The starting design is a nanobody (VHH) of 124 residues, set against a DUF6514 family protein from Dysosmobacter, or possibly one domain of that protein. Every structure and effect on binding described here comes from a prediction model, so each is an informed guess and not a measurement.

Target sequence: MEKSLAGIAWCKGNPVHYYLLTEELENELKLYGVSVSYLGETAQTRGLTLSYQGAMRLLDLLRRGTVTPVTACDVVMDWLLDQD

Starting design: QVQLQESGGGLVQAGGSLRLSCATSTHLSDIEFMAWFRQAPGKEREFVAVLQLSDGNTDYANSVKNRFTISRDNAKNTVYLQMNSLKPEDTAVYYCAADTSRNGVFNIPLLENWGQGTQVTVSS

Computed backbone of the complex, before any changes:
């Protein structure tokens, strides 16, 4: 599983880090997730989508909202339920 | 359409210091973020430091924390990377990047304004 920094927002003057999580499947497909870190806390959700563009849109949603680990899982779950 | 030009790279002994400069073609007030990345041979480009020009927020990669400092000079439209306590592992081409999007968040995949790079070589 690879973890790459995709963006940074600041909450009360401290950085919030947004990572793309990437897992390779046996058939050369990649499975994407997200991770959010703030003040030593981390919340992550692996294996959300096979769509790179979908994962990047989710990360943009998290960054623009300055979502922190405390609320990240709720935001990701809402995002999943709104997918058609 | 921001043009960026890095300078200040060179050869330095381990433990030494260098200061890199990134001159911009526009006023710094028109730029939201200025950042430094680096790329060693055979490796992917990696984040080093970022400065949010509107309110002074900064962040650093863990590998350079407390050794590197990003700063600015508005009169010269220039951003700097002060590199202290250099290690052979810091050997890389250093790139500056600018984000003019004004959306208040630093988005690495969407960075479109990059300099040409400056070589830093740290000998042991």
């Amino acid at each position: 599983m690879e973890k790459s920094l995709a963006g940074i927002a600041w909450c009360k003057g401290n950085p919030v880090h947004y990572y793309l999580l990437t897992e390779e499947l046996e058939n050369e497909l990649k499975l994407y997730g997200v991770s959010v870190s703030y003040l030593g806390e981390t919340a992550q959700t692996r294996g959300l989508t096979l769509s790179y563009q979908g994962a990047m849109r989710l990360l943009d949603l998290l960054r623009r909202g300055t979502v922190t680990p405390v609320t990240a899982c709720d935001v990701v779950m809402d995002w999943l339920l709104d997918q058609d | 359409q921001v043009q960026l030009q890095e300078s200040g790279g060179g050869l330095v002994q381990a433990g030494g210091s260098l200061r890199l400069s990134c001159a911009t073609s526009t006023h710094l007030s028109d730029i939201e973020f200025m950042a430094w990345f680096r790329q060693a041979p055979g490796k992917e480009r990696e984040f080093v430091a970022v400065l949010q020009l509107s309110d002074g927020n900064t962040d650093y990669a863990n590998s350079v924390k407390n050794r590197f400092t990003i700063s600015r000079d508005n009169a010269k439209n220039t951003v700097y990377l002060q590199m202290n306590s250099l290690k052979p592992e810091d050997t890389a081409v250093y790139y500056c990047a600018a984000d003019t999007s004004r959306n208040g968040v630093f988005n690495i995949p969407l960075l479109e304004n990059w300099g040409q790079g400056t070589q830093v070589t740290v000998s042991s």

Residues are numbered sequentially along each chain, not by an antibody scheme. The binder's CDR3 lies along a target strand, with Phe106 and Ile108 making backbone hydrogen bonds to target Ile8 and Ala6. Binder Val105 and Asn107 reach the helix carrying target Arg63, Pro109 meets target Ala6 and Met56, and framework Phe47 covers target Leu5 and Ile8. Binder Phe33, Val50 and Asn57 surround target Trp10, while Asp59 hydrogen-bonds to target His17.

## Variant 1: Asn103Arg

Binder Asn103, in CDR3, only grazes target Arg64. Arginine here is predicted to be tolerated, ranking about level with the start, and is not kept. It brings a positive charge near Arg64, but a flexible side chain at the rim can probably avoid much of the repulsion.

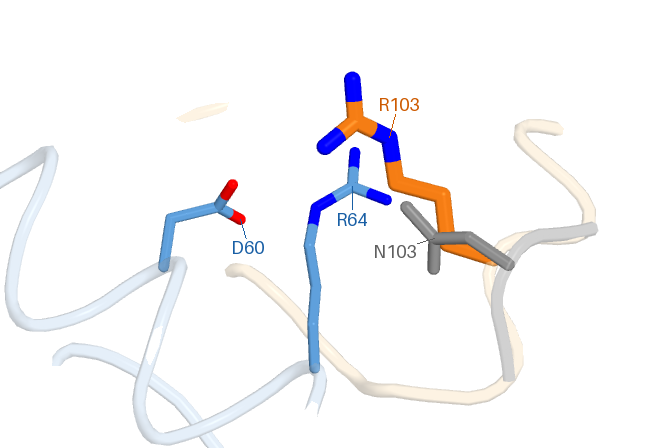
Asn103Arg near target Asp60 and Arg64, with the old side chain gray, the new one orange and target residues blue. Dashes in these pictures mark polar contacts in a single prediction; the text counts only contacts that most of the models share.

## Variant 2: Phe106Tyr

Binder Phe106 packs against target Ile8 and pairs with its backbone. Adding a hydroxyl to the ring ranks worse, so the start stands. Tyr106 loses its hold on Ile8 and just brushes target Met56, while other contacts rearrange. The longer, more polar side chain may fit poorly beside the strand.

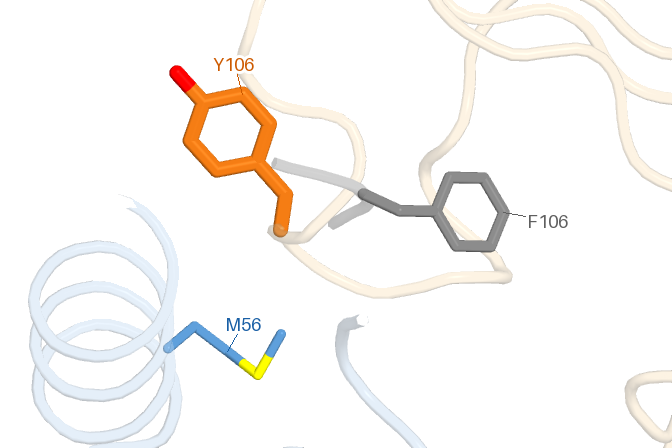
Phe106Tyr with target Met56, the old binder laid onto the new pose.

## Variant 3: Phe33Leu, Asp59Phe, Phe106Tyr

Binder Phe33 rests on target Trp10, Asp59 on Ile8, Pro15 and His17, and Phe106 on Ile8. Changing them together is predicted to be very damaging, and the variant is dropped. No reliable pose emerges. Tyrosine is unfavorable alone, but each substitution's share is unknown.

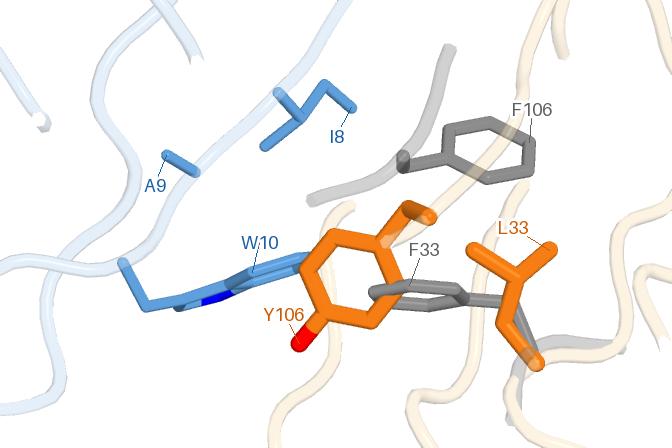
Phe106Tyr and Phe33Leu with target Ile8, Ala9 and Trp10, the variant laid onto the earlier pose.

## Variant 4: Phe33His, Asn103Thr, Leu110Gly

Binder Phe33, in CDR1, packs on target Trp10. In CDR3, Asn103 skims target Arg64 and Leu110 has no consistent target contact. The combination ranks better and becomes the best design so far. His33 still lies against Trp10, now joined by binder Gln52, while contacts at 103 and 110 are unchanged. A smaller ring might make room for Gln52, but no single substitution can be credited.

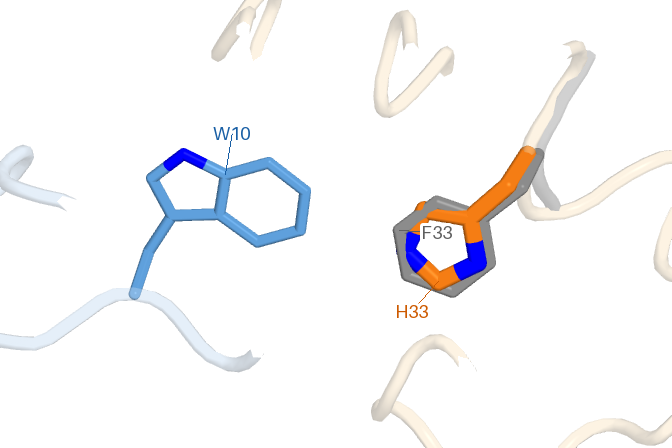
Phe33His beside target Trp10.

## Variant 5: Phe106Tyr

Tyrosine again replaces binder Phe106, the partner of target Ile8, now in the updated design. It is predicted to be strongly harmful and is discarded. Tyr106 makes only glancing contact with target Ala6 and Gly7, and binder Asp59 also leaves Ile8. Losing the backbone pairing in both backgrounds suggests that the hydroxyl is hard to accommodate.

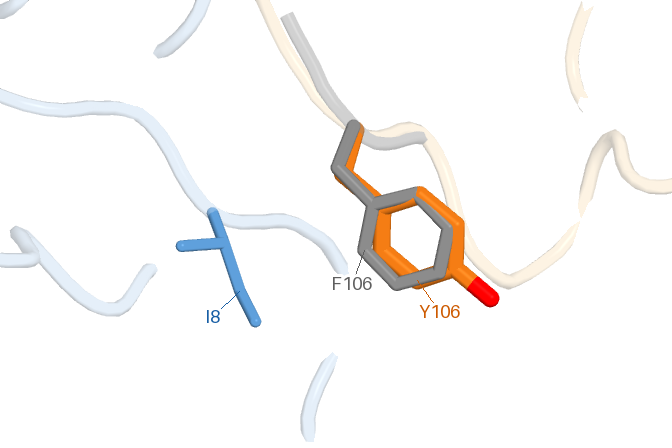
Phe106Tyr beside target Ile8.

## Variant 6: Asn57Glu

Binder Asn57, in CDR2, sits against target Trp10. Glutamate ranks worse and is not carried forward. It keeps Trp10 and also reaches target Gly13, so the contacts do not explain the decline. A charge without a partner is one possible cost.

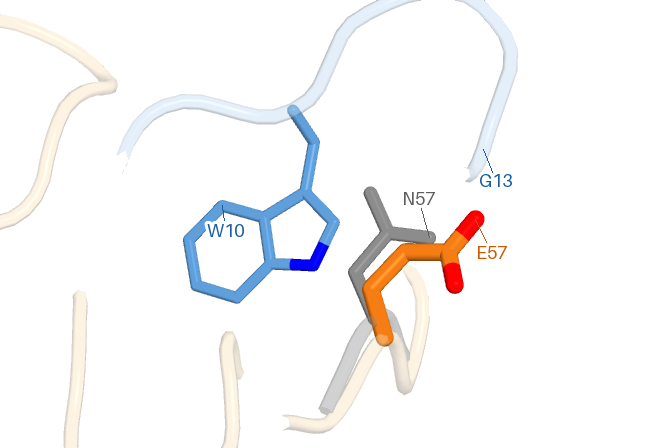
Asn57Glu with target Trp10 and Gly13.

## Variant 7: Phe106Leu

Leucine replaces the binder ring that packs on target Ile8. The substitution is predicted to be advantageous and joins the best design so far. Leu106 preserves both the packing and the backbone hydrogen bond, and binder Ile108 gains contact with target Gly7. A smaller hydrophobic side chain may let CDR3 settle closer to the strand.

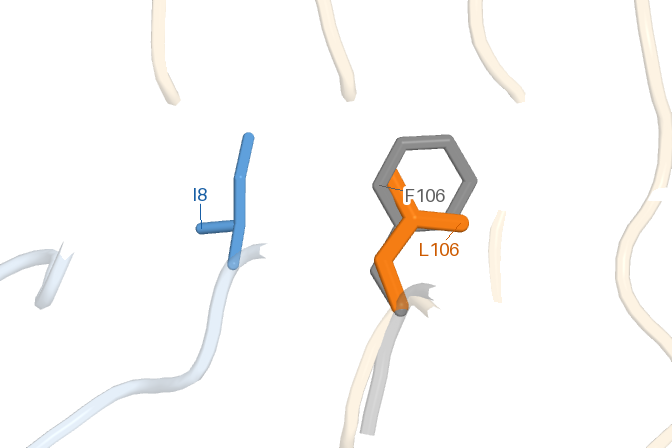
Phe106Leu beside target Ile8.

## Variant 8: Asp59Pro

Binder Asp59 touches target Ile8 and Pro15 and hydrogen-bonds to His17. With proline, the design ranks far worse and is set aside. Its placement on the target becomes uncertain. Proline removes both the carboxylate and the backbone NH, so it could disturb the binder's own strand as well as the His17 bond.

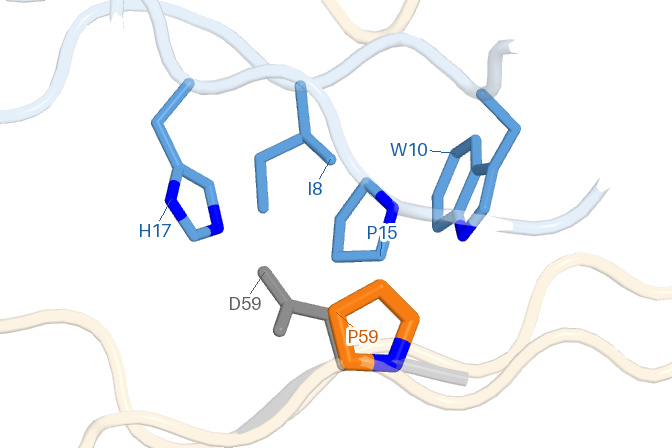
Asp59Pro with target Ile8, Trp10, Pro15 and His17, the variant laid onto the earlier pose.

## Variant 9: Val105Thr

Binder Val105 packs against target Ala9 and Arg63. Threonine, nearly the same shape, is predicted to be very helpful and is carried forward. It keeps that packing and hydrogen-bonds to Arg63, while binder Asn107 gives up its own bond to that arginine and Ile108 leaves Gly7. Farther away, binder His33 gains a hydrogen bond to Trp10, Asp59 packs on Trp10, and Asn57 reaches Gly13. The hydroxyl probably suits the arginine better than a methyl does, helping the binder seat itself.

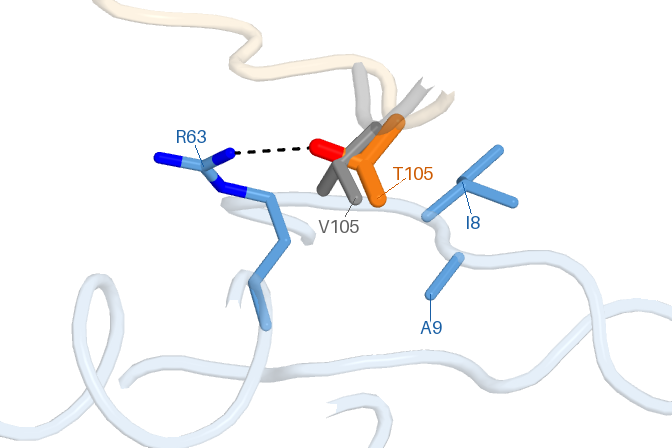
Val105Thr with target Ile8, Ala9 and Arg63.

## Variant 10: Gly104Phe

Binder Gly104 has only a marginal contact with target Trp10. Phenylalanine here ranks far worse and is rejected. The pose shifts: Phe104 packs and pairs with target Ile8, and binder Thr103 takes over the Ala9 and Arg63 contacts from Thr105. His33 loses its packing on Trp10. The loop seems to slip along the strand to accommodate the bulk.

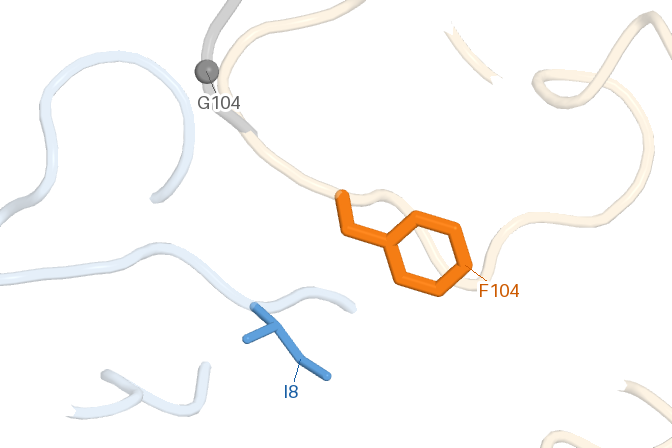
Gly104Phe with target Ile8, the old binder laid onto the new pose.

## Variant 11: Asn107Asp

Binder Asn107 lies against target Arg63. Aspartate is predicted to be harmless but brings no clear gain, so asparagine stays. Asp107 forms a salt bridge with Arg63 while sitting near target Asp60, and binder Glu44 approaches target Glu2. Attraction and repulsion may roughly cancel.

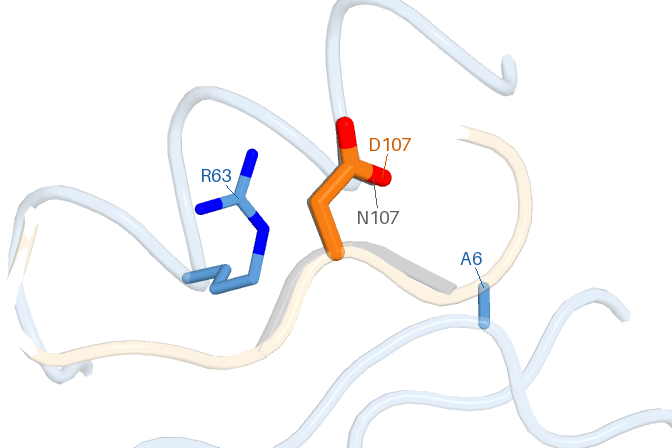
Asn107Asp with target Ala6 and Arg63.

## Variant 12: His33Phe, Asp59Val, Leu106Ile

Binder His33 hydrogen-bonds to target Trp10, Asp59 does so to His17, and Leu106 packs on Ile8. Together, these substitutions are predicted to be severely damaging, and none is kept. Phe33 and Val59 still touch Trp10, but the hydrogen bonds are gone. Ile106 retains the backbone pairing without the packing. Each loss could contribute, and their effects cannot be separated.

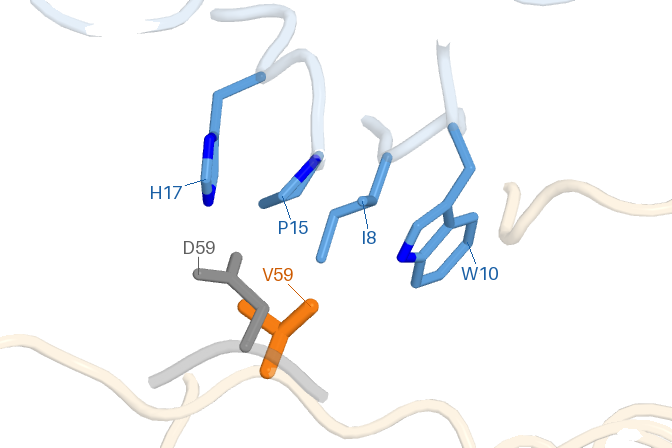
Asp59Val with target Ile8, Trp10, Pro15 and His17.

## Variant 13: Asp59Leu

Binder Asp59 now contacts target Trp10, Pro15 and His17. Leucine, similar in shape but nonpolar, ranks worse and is dropped. It packs on Ile8 and Pro15 but loses His17 and Trp10. Binder Val50 and Gln52 also leave Trp10, and His33 loses its hydrogen bond. The aspartate appears to help position this whole patch.

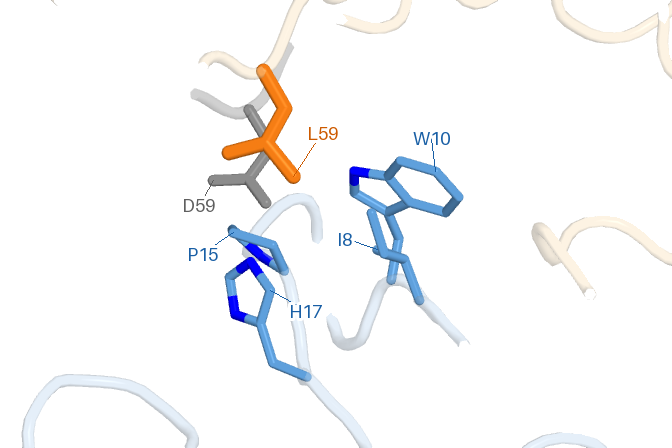
Asp59Leu with target Ile8, Trp10, Pro15 and His17.

## Variant 14: Thr58Gln, Asp59Thr, Leu106Glu

Binder Thr58 lightly touches target Trp10, Asp59 bonds to His17, and Leu106 lies on Ile8. The combined change is predicted to be very harmful, leaving the best design so far in place. No dependable pose is found. Removing the aspartate and putting a charge against Ile8 are both plausible causes, though neither is isolated here.

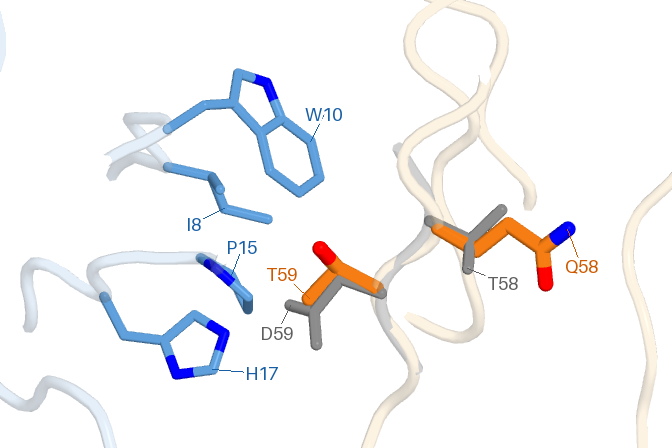
Asp59Thr and Thr58Gln with target Ile8, Trp10, Pro15 and His17, the variant laid onto the earlier pose.

## Variant 15: Val50Tyr

Binder Val50 is among the residues packed around target Trp10. Tyrosine ranks far worse, so valine remains. Tyr50 touches Trp10, but binder His33 and Gln52 no longer do. The large ring probably crowds its neighbors away from the tryptophan.

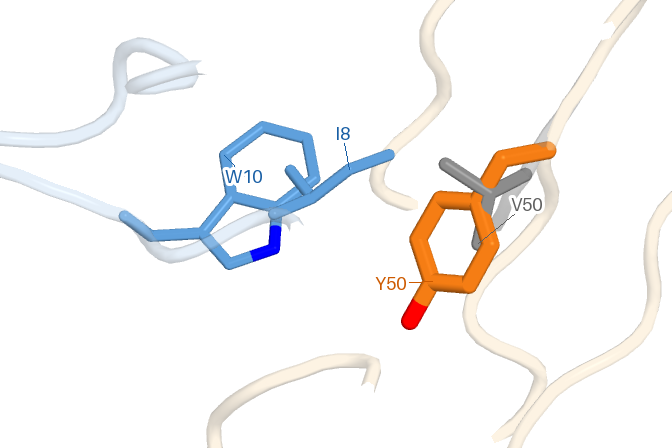
Val50Tyr with target Ile8 and Trp10.

## Variant 16: Thr105Ser

Binder Thr105 packs on target Ala9 and Arg63 and hydrogen-bonds to the latter. Serine is predicted to be tolerated, with essentially no change in rank, and threonine is retained. Ser105 makes the same contacts. Read alongside the valine result, this suggests that the hydroxyl matters more than the methyl.

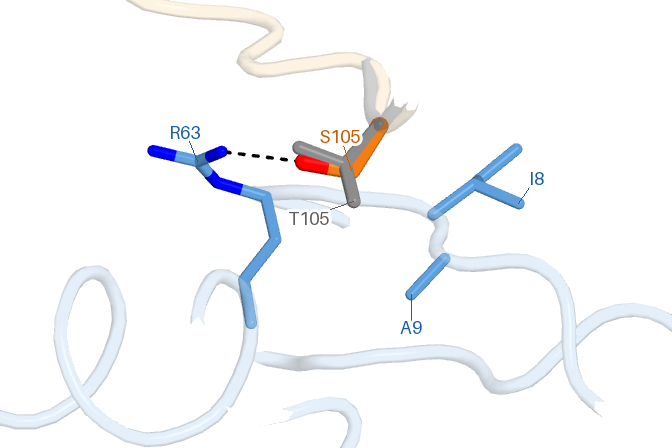
Thr105Ser with target Ile8, Ala9 and Arg63.

## Variant 17: Asp59Gln

Glutamine, longer and neutral, replaces binder Asp59 against target Trp10, Pro15 and His17. The variant ranks far worse and is not adopted. Gln59 keeps only Pro15, and the Trp10 patch loosens much as it does with leucine. Polarity alone seems insufficient, and aspartate's short reach, its charge or both may be needed.

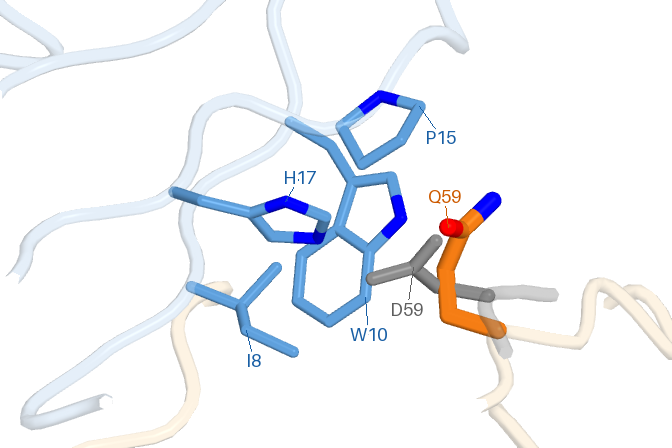
Asp59Gln with target Ile8, Trp10, Pro15 and His17.

## Variant 18: Gly104Ile

Isoleucine replaces binder Gly104, which scarcely meets target Trp10. This is predicted to be highly damaging, and glycine stays. As with phenylalanine, the pose shifts and residue 104 pairs with target Ile8. Binder Leu106 moves to target Leu5, and Thr105 loses its packing on Ala9 and Arg63. Glycine's small size or backbone freedom probably keeps the loop in register.

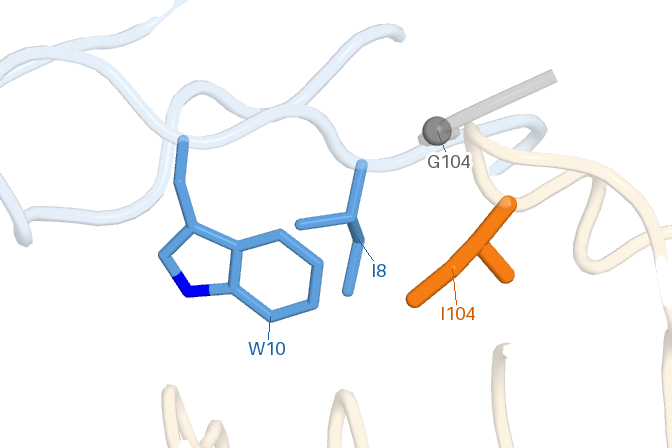
Gly104Ile with target Ile8 and Trp10, the old binder laid onto the new pose.

## Variant 19: Asn57Arg, Leu106Met, Ile108Asn

Binder Asn57 contacts target Trp10 and Gly13, Leu106 pairs with Ile8, and Ile108 pairs with Ala6 while covering Leu5. This variant ranks far worse and is discarded. It yields no trustworthy pose. A polar residue against Leu5 could weaken the strand contact, but the other substitutions may also contribute.

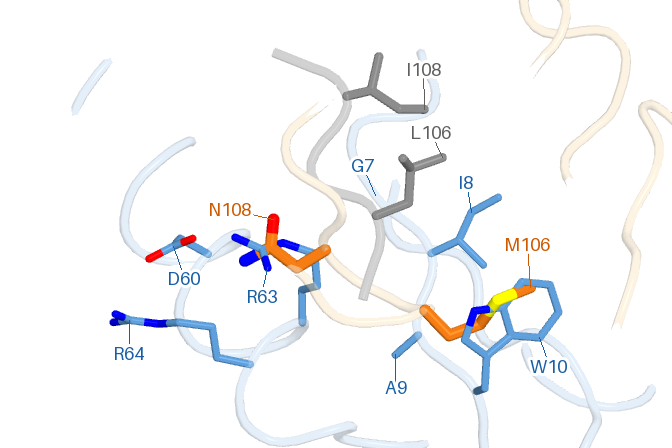
Ile108Asn and Leu106Met with target Gly7, Ile8, Ala9, Trp10, Asp60, Arg63 and Arg64, the variant laid onto the earlier pose.

## The resulting design

The best design overall is variant 9, carrying Phe33His, Asn103Thr, Val105Thr, Phe106Leu and Leu110Gly. It ranks far better than the start, and its interface is predicted with confidence.

Final design: QVQLQESGGGLVQAGGSLRLSCATSTHLSDIEHMAWFRQAPGKEREFVAVLQLSDGNTDYANSVKNRFTISRDNAKNTVYLQMNSLKPEDTAVYYCAADTSRTGTLNIPGLENWGQGTQVTVSS

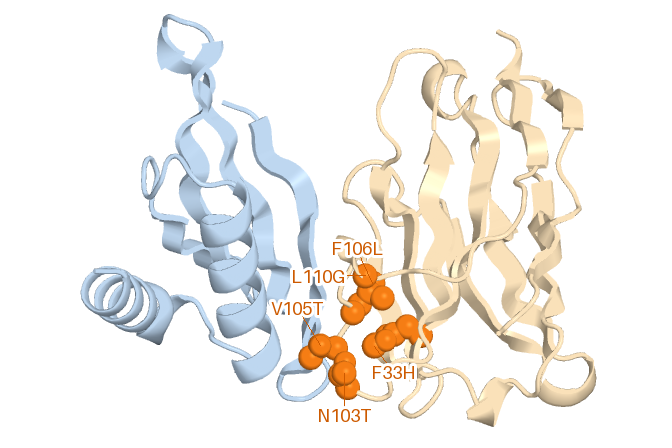
The whole final complex, with the target pale blue, the binder pale orange and side chains that differ from the start as orange spheres.

## What this target wants

The predictions favor a CDR3 that pairs with the target strand at Ala6 and Ile8. Leucine at binder position 106 suits this better than phenylalanine, with Ile108, Pro109 and Phe47 supplying hydrophobic cover nearby. Position 105 favors a small hydroxyl side chain, threonine or serine, facing target Arg63, and position 104 favors glycine over bulky residues.

Around target Trp10, the preferred arrangement combines binder His33, a compact Val50, Gln52 and Asn57, although histidine's own contribution is not isolated. Asp59, bonded to target His17, ranks above every replacement tried alone.

The predictions argue against tyrosine at 50 or 106, bulk at 104, glutamate at 57 and loss of the aspartate at 59. Arginine at 103 and aspartate at 107 make little difference. For this target, an added contact is expected to help only when the strand pairing and the packing around Trp10 survive it.